# Side-chain changes in a minibinder against pyruvate formate-lyase 1-activating enzyme

The target is pyruvate formate-lyase 1-activating enzyme from the Patescibacteria group.

Target sequence: MVQIAGYLKTSLIEWPGKIAAVIFVPGCNFRCPFCHNSDLSDPQKQPKLTFFEEGEIFADLKKRQKWVDAIVVTGGEPTLQPELAGFLKELKKMGFLTMIETNGSKPETITRLLKDGLIDFVAMDYKGNFDNYQNFINVKCQMSNVKSSMELILKSGIGCEFRTTVVPGLHNEKILIQMAGEIRSLIENCKLKIVNYRWVLQNFRPTNCLDLRFSELKPFTSGELKQSLKIVQKIIPTAEIRGD

Starting binder sequence: MSASERVLARLDEVADEVFTSPKADDEIKYHMRRNLKFYQDAEDDGELENPDFVEFMMTSLSLIMELLNS

Structure prediction before any mutation:
């Protein structure tokens, strides 16, 4: 069974243009200091979690099938749940569109979900520039896995977006330009003709961060973020700000 | 006041706000039109007092107002 630590019955913002329910799983293999979901991602907080019964969730979704378009699986990291594919398969049988929000650390899992037609949209975290990725996630990571996940998602033909939380002290204009160049290089190296993607910049929120020192940072102003957006849009025209 | 009367009152209030506001983009108007359709379908199906429908509608209308005012 998938572990379900949170259930939001209705959201208009998690999947723009859709009425979505949101499912939050516990556990993450990254330790991003700016993580807003420290209650789900911190292993020391996991024993204190209470979980929903999977059957209870399916029963509630059955009542909502007429109104809810889609299910978003997020939280910690959904690809760490061994039963994720089976869970998504049941959601698809009920007629829902499905999205996962993933850090991209498990390209093998993403490959299987794509091949089995279990996801209709992928939102993948793209935390920072590849050379310094460890600074953003605060763990050792094989960068080939993150790059492979981005390539797999781009090649899949499904709708997708890469999301970057823009954090003072971790990101700046030079970093964002480098990241834009990295996305462009991935597309060129994969020789992709038509790609259905966007790059979403999100402002940092200094609340409930995994690293408490990050809760004291002052976020970029809307004007600063918009100026950075104008610059990177010259490289990645699909780049946008969300949640200004 | 009955549950269906509360939903209709809220529906009319939110519709007036959405369709008169310069802040309402195409996405917000789309969500508003969907809620109008949900209400009409529930009326046609005799479901206006269904507590699951009422809870969904009141939540959806409140979320539309949050989008409008953000």
């Amino acid at each position: 069974m998938v572990q379900i630590a949170g259930y939001l019955k209705t959201s208009l913002i998690e999947w723009p243009g859709k009425i979505a329910a949101v499912i939050f799983v516990p556990g993450c293999n990254f330790r991003c200091p700016f993580c807003h979901n420290s209650d789900l991602s911190d292993p020391q907080k996991q024993p204190k979690l209470t979980f929903f019964e999977e059957g209870e969730i399916f029963a509630d979704l059955k009542k909502r099938q007429k109104w809810v378009d889609a299910i978003v699986v997020t939280g910690g990291e959904p690809t760490l749940q061994p039963e994720l594919a089976g869970f998504l398969k049941e959601l698809k049988k009920m007629g829902f569109l499905t999205m996962i929000e993933t850090n991209g650390s498990k390209p093998e899992t993403i490959t299987r979900l794509l091949k089995d037609g279990l996801i209709d949209f992928v939102a993948m975290d793209y935390k920072g520039n590849f050379d310094n990725y460890q600074n953003f996630i605060n763990v050792k990571c094989q960068m080939s896995n993150v790059k492979s996940s981005m390539e797999l998602i781009l090649k899949s033909g499904i709708g997708c977006e890469f999301r970057t939380t823009v954090v003072p002290g971790l990101h700046n204009e030079k970093i964002l330009i480098q990241m834009a160049g990295e996305i462009r290089s991935l597309i060129e190296n994969c020789k992709l003709k038509i790609v259905n993607y966007r790059w979403v910049l999100q402002n940092f929120r200094p609340t409930n961060c995994l690293d408490l020192r990050f809760s004291e940072l002052k976020p970029f102003t809307s004007g600063e973020l918009k100026q950075s957006l104008k610059i990177v849009q010259k490289i990645i025209p699909t780049a946008e700000i969300r949640g200004d | 006041m009955s549950a269906s009367e509360r939903v209709l009152a809220r529906l009319d209030e939110v519709a007036d706000e959405v369709f008169t506001s310069p802040k309402a983009d195409d996405e917000i108007k789309y969500h508003m039109r969907r809620n109008l359709k949900f209400y009409q379908d529930a009326e046609d199906d005799g479901e206006l007092e269904n507590p699951d429908f009422v809870e969904f509608m009141m939540t959806s209308l409140s979320l539309i107002m949050e989008l409008l005012n953000s």

All structures and outcomes here are computed, so every comparison between designs rests on a predicted interface and not on measured binding.

## F56Y and I64V

The mutant combining F56Y and I64V in the binder's third helix shows a large fall in predicted affinity. In the starting design, which is the first parent sequence, F56 rests against target I19 and W67, while I64 only grazes target L12. The mutant cannot be placed reliably. A hydroxyl may be unwelcome beside I19 and W67, but the two changes cannot be separated.

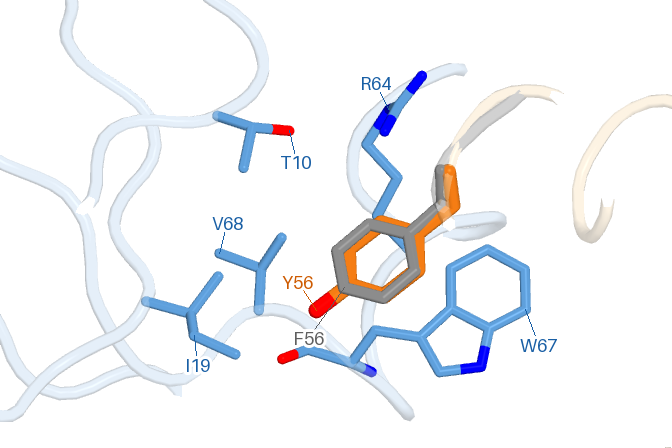
F56Y is overlaid on the parent's pose near target I19 and W67, with the old side chain gray, the new one orange and target residues blue. Throughout, dashed lines are the polar contacts of just the one model drawn; a bond that most other predictions lack is treated as absent in the text.

## I64L

With I64L alone, predicted affinity is essentially unchanged. Leucine lies more fully against target L12 than isoleucine does, but binder L67 loses its contact with that residue. One hydrophobic contact appears to replace another, and the parent sequence stays.

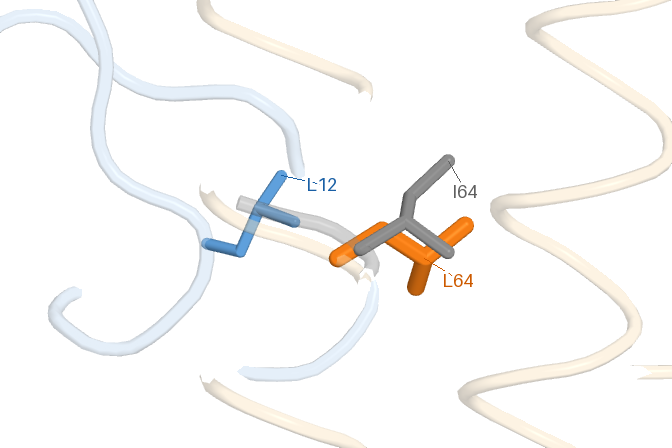
I64L is shown beside target L12.

## R34Y and F53L

Predicted affinity falls sharply when R34Y is paired with F53L. In the parent sequence, R34 on the second helix forms a salt bridge with target D69, and F53 on the third touches target W67. The changes remove a positive charge and an aromatic ring, and either loss could explain why no dependable binding mode emerges.

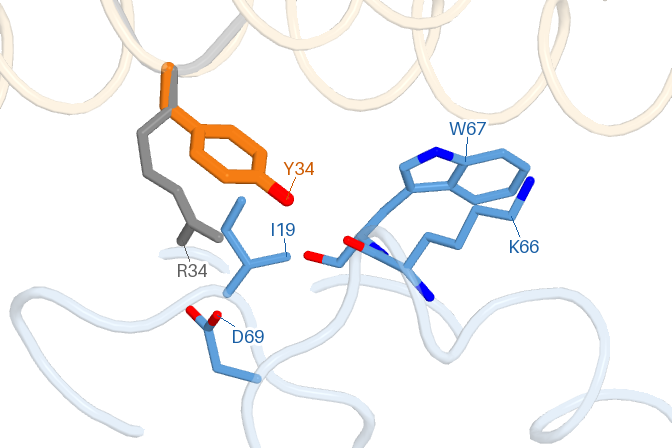
R34Y is overlaid on the parent's pose near target I19, K66, W67 and D69.

## F56W

F56W on its own causes a large fall in predicted affinity. The original phenylalanine contacts target I19 and W67, whereas the mutant has no well-defined position on the target. Tryptophan is also aromatic, so its greater size or different shape probably fits this site poorly.

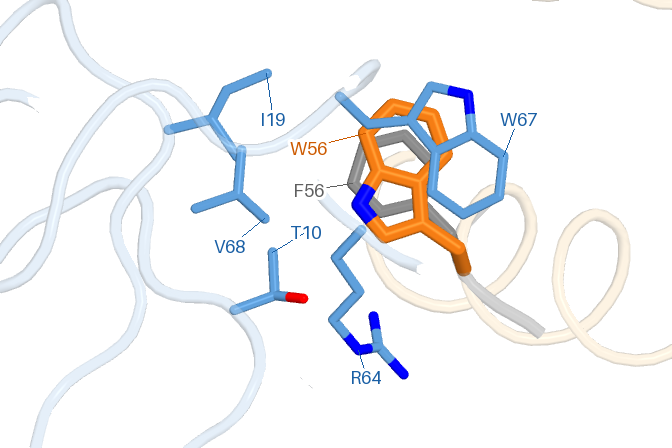
F56W is overlaid on the parent's pose near target I19, R64 and W67.

## F53A and F56E

For the mutant carrying F53A and F56E, predicted affinity falls steeply. Both original rings lie against target W67, and F56 also reaches target I19. Stripping away one ring and replacing the other with a charge plausibly dismantles this hydrophobic cluster, although the modelled complex is too uncertain to show how.

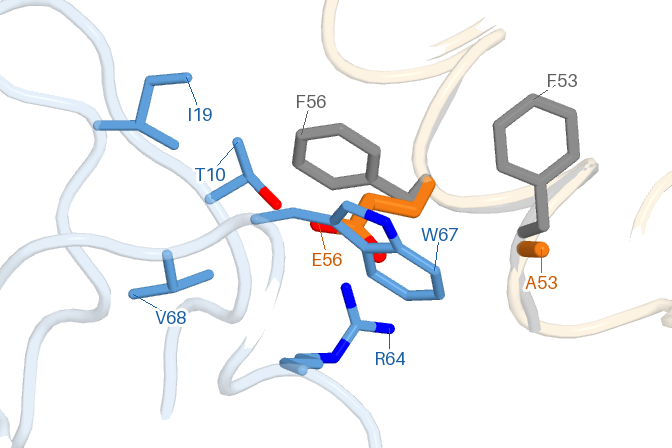
F53A and F56E are overlaid on the parent's pose near target I19, R64 and W67.

## F53L

Made alone, F53L brings a large fall in predicted affinity. Leucine still touches target W67, and binder D52 even gains a salt bridge with target K63, so the contacts do not explain the loss. A flat ring may suit the tryptophan better than a branched chain does. This change could by itself account for the earlier result with R34Y.

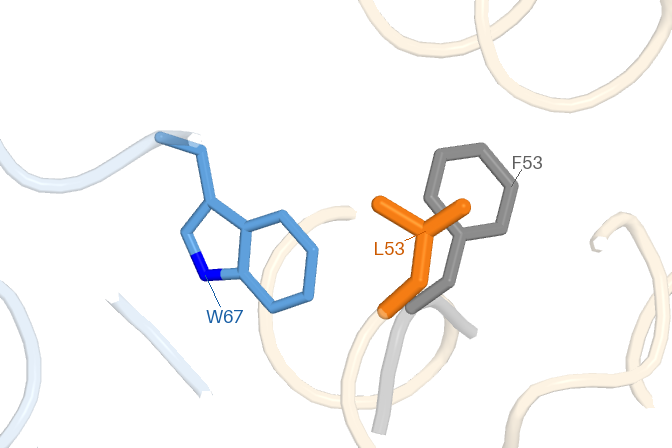
F53L is shown beside target W67.

## E27D and F56Y

Together, E27D and F56Y make predicted affinity fall sharply. In the parent sequence, E27 on the second helix lies against target G17 and hydrogen-bonds to its backbone. Shortening it could break that bond, while tyrosine again alters the ring facing target I19 and W67. The mutant's placement is unresolved, as is each change's share of the loss.

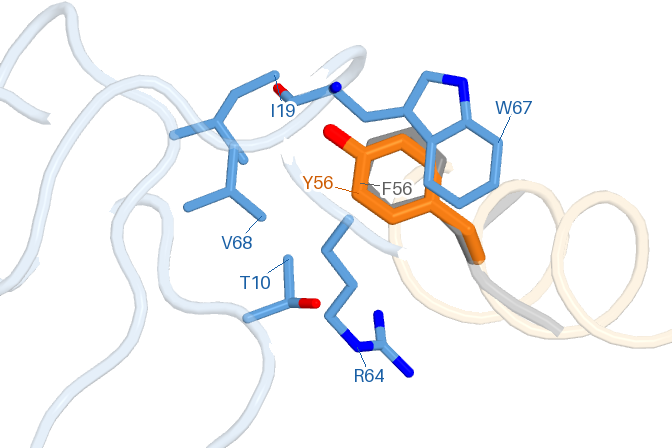
F56Y is overlaid on the parent's pose near target T10, I19 and W67.

## F38V and E55Y

A large fall in predicted affinity follows F38V with E55Y. Binder F38 ordinarily contacts target I19 and W67, and binder E55 forms a salt bridge with target R64. Valine offers less hydrophobic surface and tyrosine lacks the charge, so either could underlie the absence of a convincing complex.

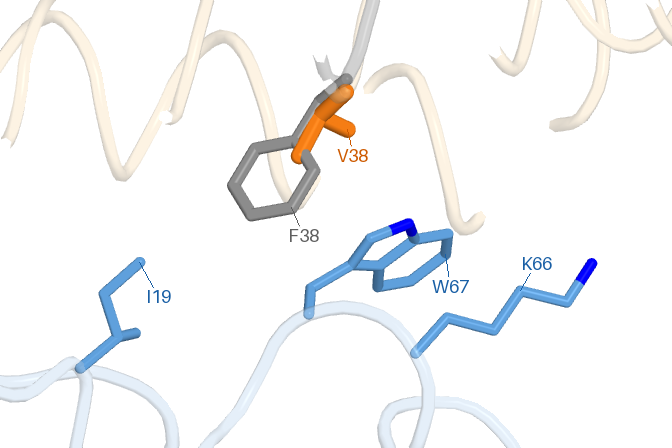
F38V is overlaid on the parent's pose near target I19, K66 and W67.

## H31F and N35H

Predicted affinity rises with H31F and N35H, both in the second helix. H31 contacts target L12 and G17; phenylalanine keeps these contacts and extends to target K18 and I19. N35 has no consistent partner, and its replacement just brushes I19. Binder R34 also gains contact with I19, and binder L67 with target I13.

Broader nonpolar coverage is a likely explanation, though neither change is tested alone. This mutant becomes the parent sequence.

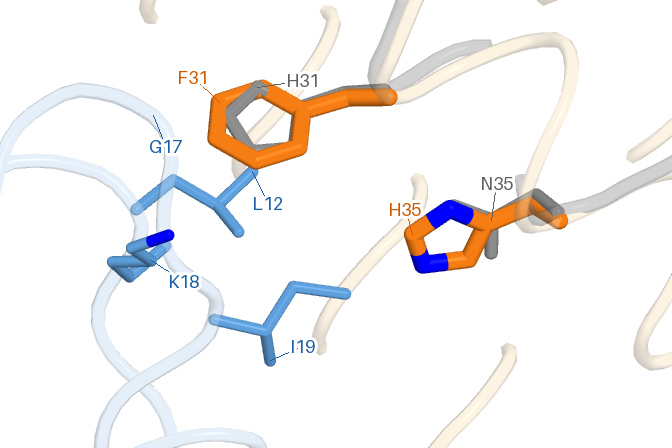
H31F and N35H are shown with target L12, G17, K18 and I19.

## S62G

S62G leaves predicted affinity about level. Neither serine nor glycine at this third-helix position makes lasting contact with the target. Glycine tends to destabilize helices, but no such cost is evident here. The change is not kept.

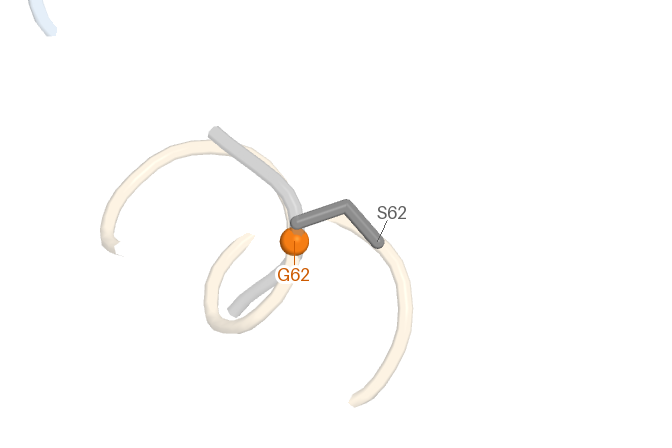
S62G is shown with no target residue close enough to draw.

## F31I and F53L

Combining F31I with F53L makes predicted affinity fall steeply. The changes remove the rings that face target L12, G17, K18 and I19 at one site and target W67 at the other, and no trustworthy arrangement results. Because F53L alone is already very costly, this says little about isoleucine at position 31.

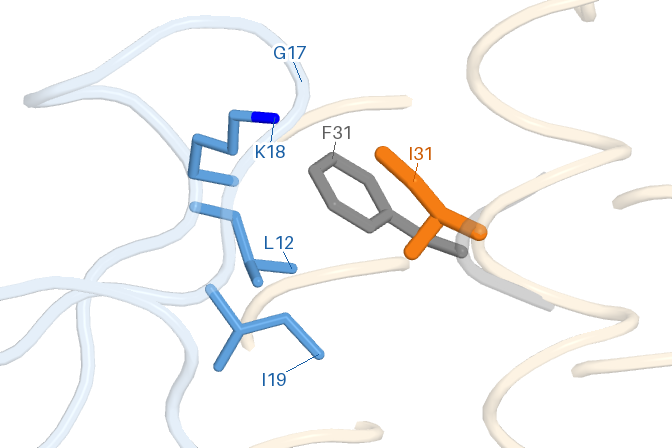
F31I is overlaid on the parent's pose near target L12, G17, K18 and I19.

## E27D and F31H

With E27D and F31H, predicted affinity falls. The shorter aspartate loses both the contact with target G17 and the hydrogen bond to its backbone. Histidine retains target L12 and K18 but no longer reaches G17 or I19. Both changes loosen the modelled hold on this loop, and both may contribute.

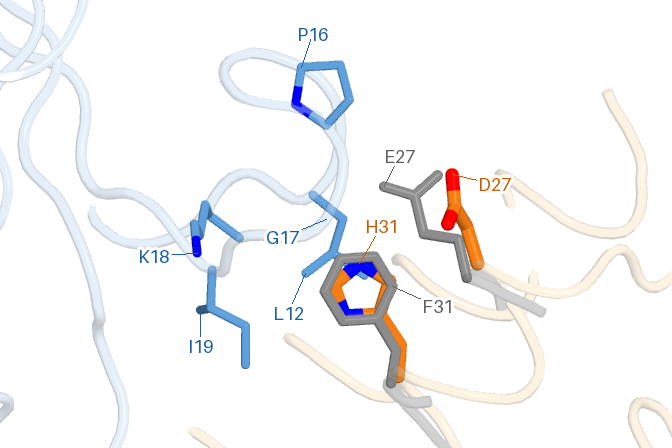
E27D and F31H are shown with target L12, P16, G17, K18 and I19.

## L63Y

Predicted affinity hardly moves with L63Y in the third helix. Leucine touches target T10 and L12, and the larger tyrosine adds target S11 and I13. Meanwhile, binder D52 gains a salt bridge with target K63 but approaches the like charge of target D60. The extra contacts bring no net benefit, and the parent sequence keeps leucine.

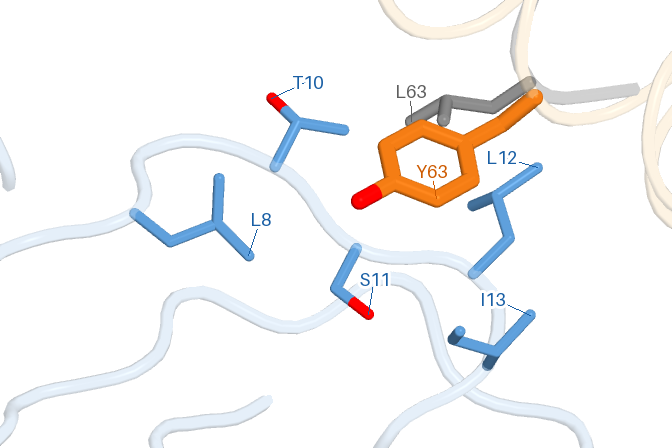
L63Y is shown with target L8, T10, S11, L12 and I13.

## E55A

The single change E55A produces a large fall in predicted affinity. Alanine cannot form the salt bridge that glutamate makes with target R64, and the binder no longer finds a reliable placement. With nothing else altered, this suggests that the charge pair is an important anchor.

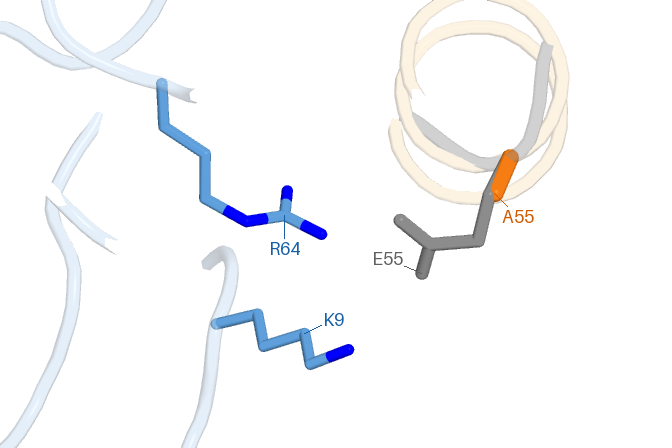
E55A is overlaid on the parent's pose near target K9 and R64.

## F31M and S60N

In the mutant with F31M and S60N, predicted affinity falls. Methionine preserves the contacts with target G17, K18 and I19 but loses L12. On the third helix, S60 only skims target T10 and L12, whereas asparagine lies against T10 and hydrogen-bonds to it. Binder T59 also meets T10. Losing the ring may outweigh these gains, though asparagine could carry a cost of its own.

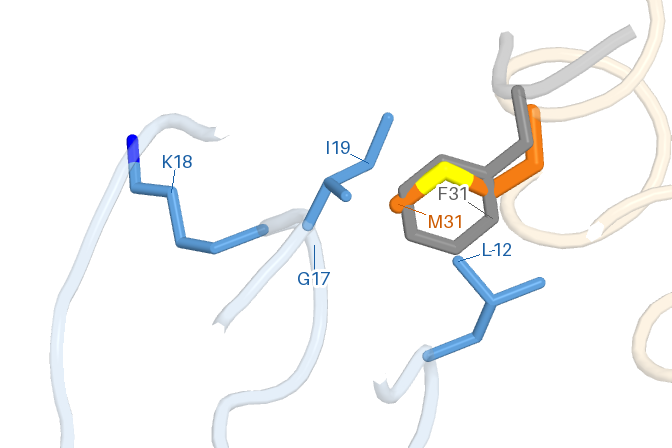
F31M is shown with target L12, G17, K18 and I19.

## Y30R and F56M

Y30R together with F56M gives a sharp fall in predicted affinity. Binder Y30 has only marginal contact with target G17, while F56 sits against target I19 and W67. The mutant's position is uncertain. Replacing the rigid ring with flexible methionine is the likelier cause, but the new arginine cannot be ruled out.

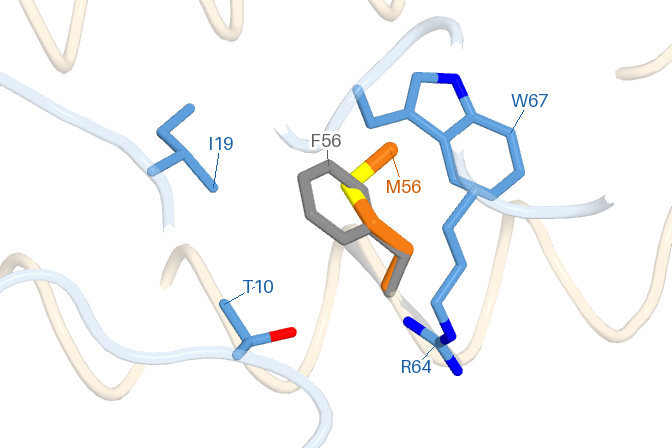
F56M is overlaid on the parent's pose near target I19, R64 and W67.

## K23R and E27Q

When K23R accompanies E27Q, predicted affinity rises. Position 23, in a binder loop, makes no steady contact as either lysine or arginine. Glutamine matches glutamate's length and retains both the contact with target G17 and the backbone hydrogen bond. A neutral amide may suit that backbone better, but the unchanged contacts neither explain the gain nor assign it to one change. Both enter the parent sequence.

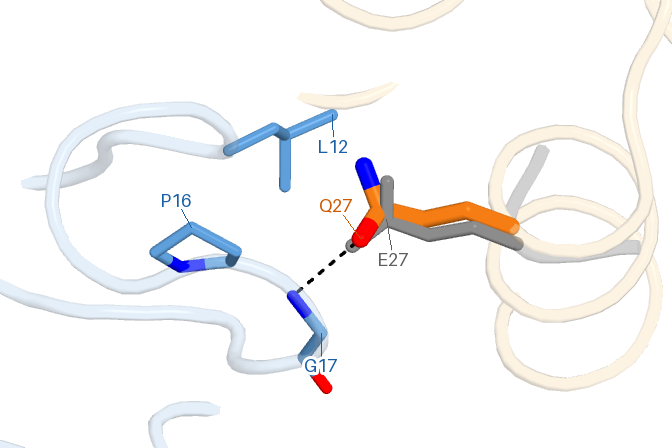
E27Q is shown with target L12, P16 and G17.

## K29A

K29A yields a rise in predicted affinity. Neither residue at this second-helix position consistently touches the target, so contacts offer no explanation. Alanine may stabilize the helix, or removing a positive charge may help indirectly. The change is retained.

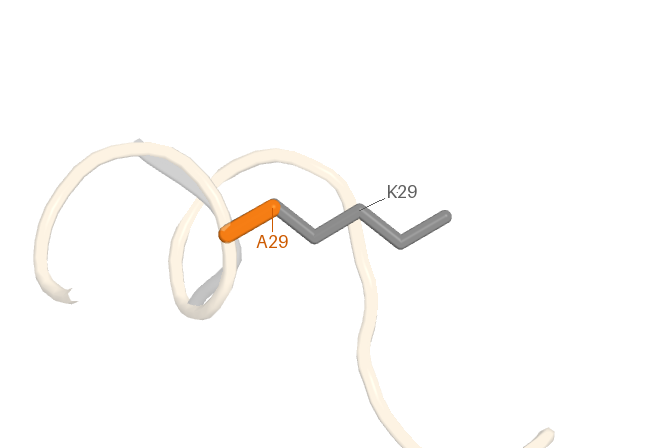
K29A is shown with no target residue near enough to draw.

## The resulting design and what the target favors

The best design carries K23R, E27Q, K29A, H31F and N35H. Its predicted affinity is far above that of the starting design, and its interface is modelled with confidence.

Final binder sequence: MSASERVLARLDEVADEVFTSPRADDQIAYFMRRHLKFYQDAEDDGELENPDFVEFMMTSLSLIMELLNS

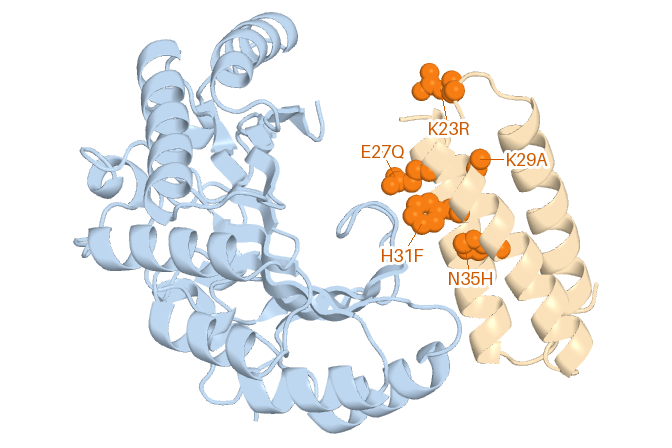
The final complex is shown with the target pale blue, the binder pale orange and the side chains that differ from the start as orange spheres.

The predictions favor a phenylalanine cluster around target W67, formed by binder F38, F53 and F56, with F38 and F56 also covering target I19. Single changes support F53 and F56, while the evidence for F38 comes from a double mutant. Charged residues flank the cluster. Binder E55 pairs with target R64 and appears critical, whereas the pairing of binder R34 with target D69 is not tested alone.

Along target L12 to I19, the favored design has phenylalanine at binder position 31 and, at 27, a polar side chain long enough to reach the backbone of G17, preferably glutamine in combination with R23. Binder L63 and L67 supply hydrophobic contact around target T10, L12 and I13, where L63Y and the neighboring I64L bring no gain. Away from the interface, alanine is preferred to lysine at 29.

The predictions argue against replacing the rings at 53 or 56, even with similar hydrophobic residues, and against removing the glutamate at 55. More tentatively, they disfavor shortening residue 27 or giving up the phenylalanine at 31.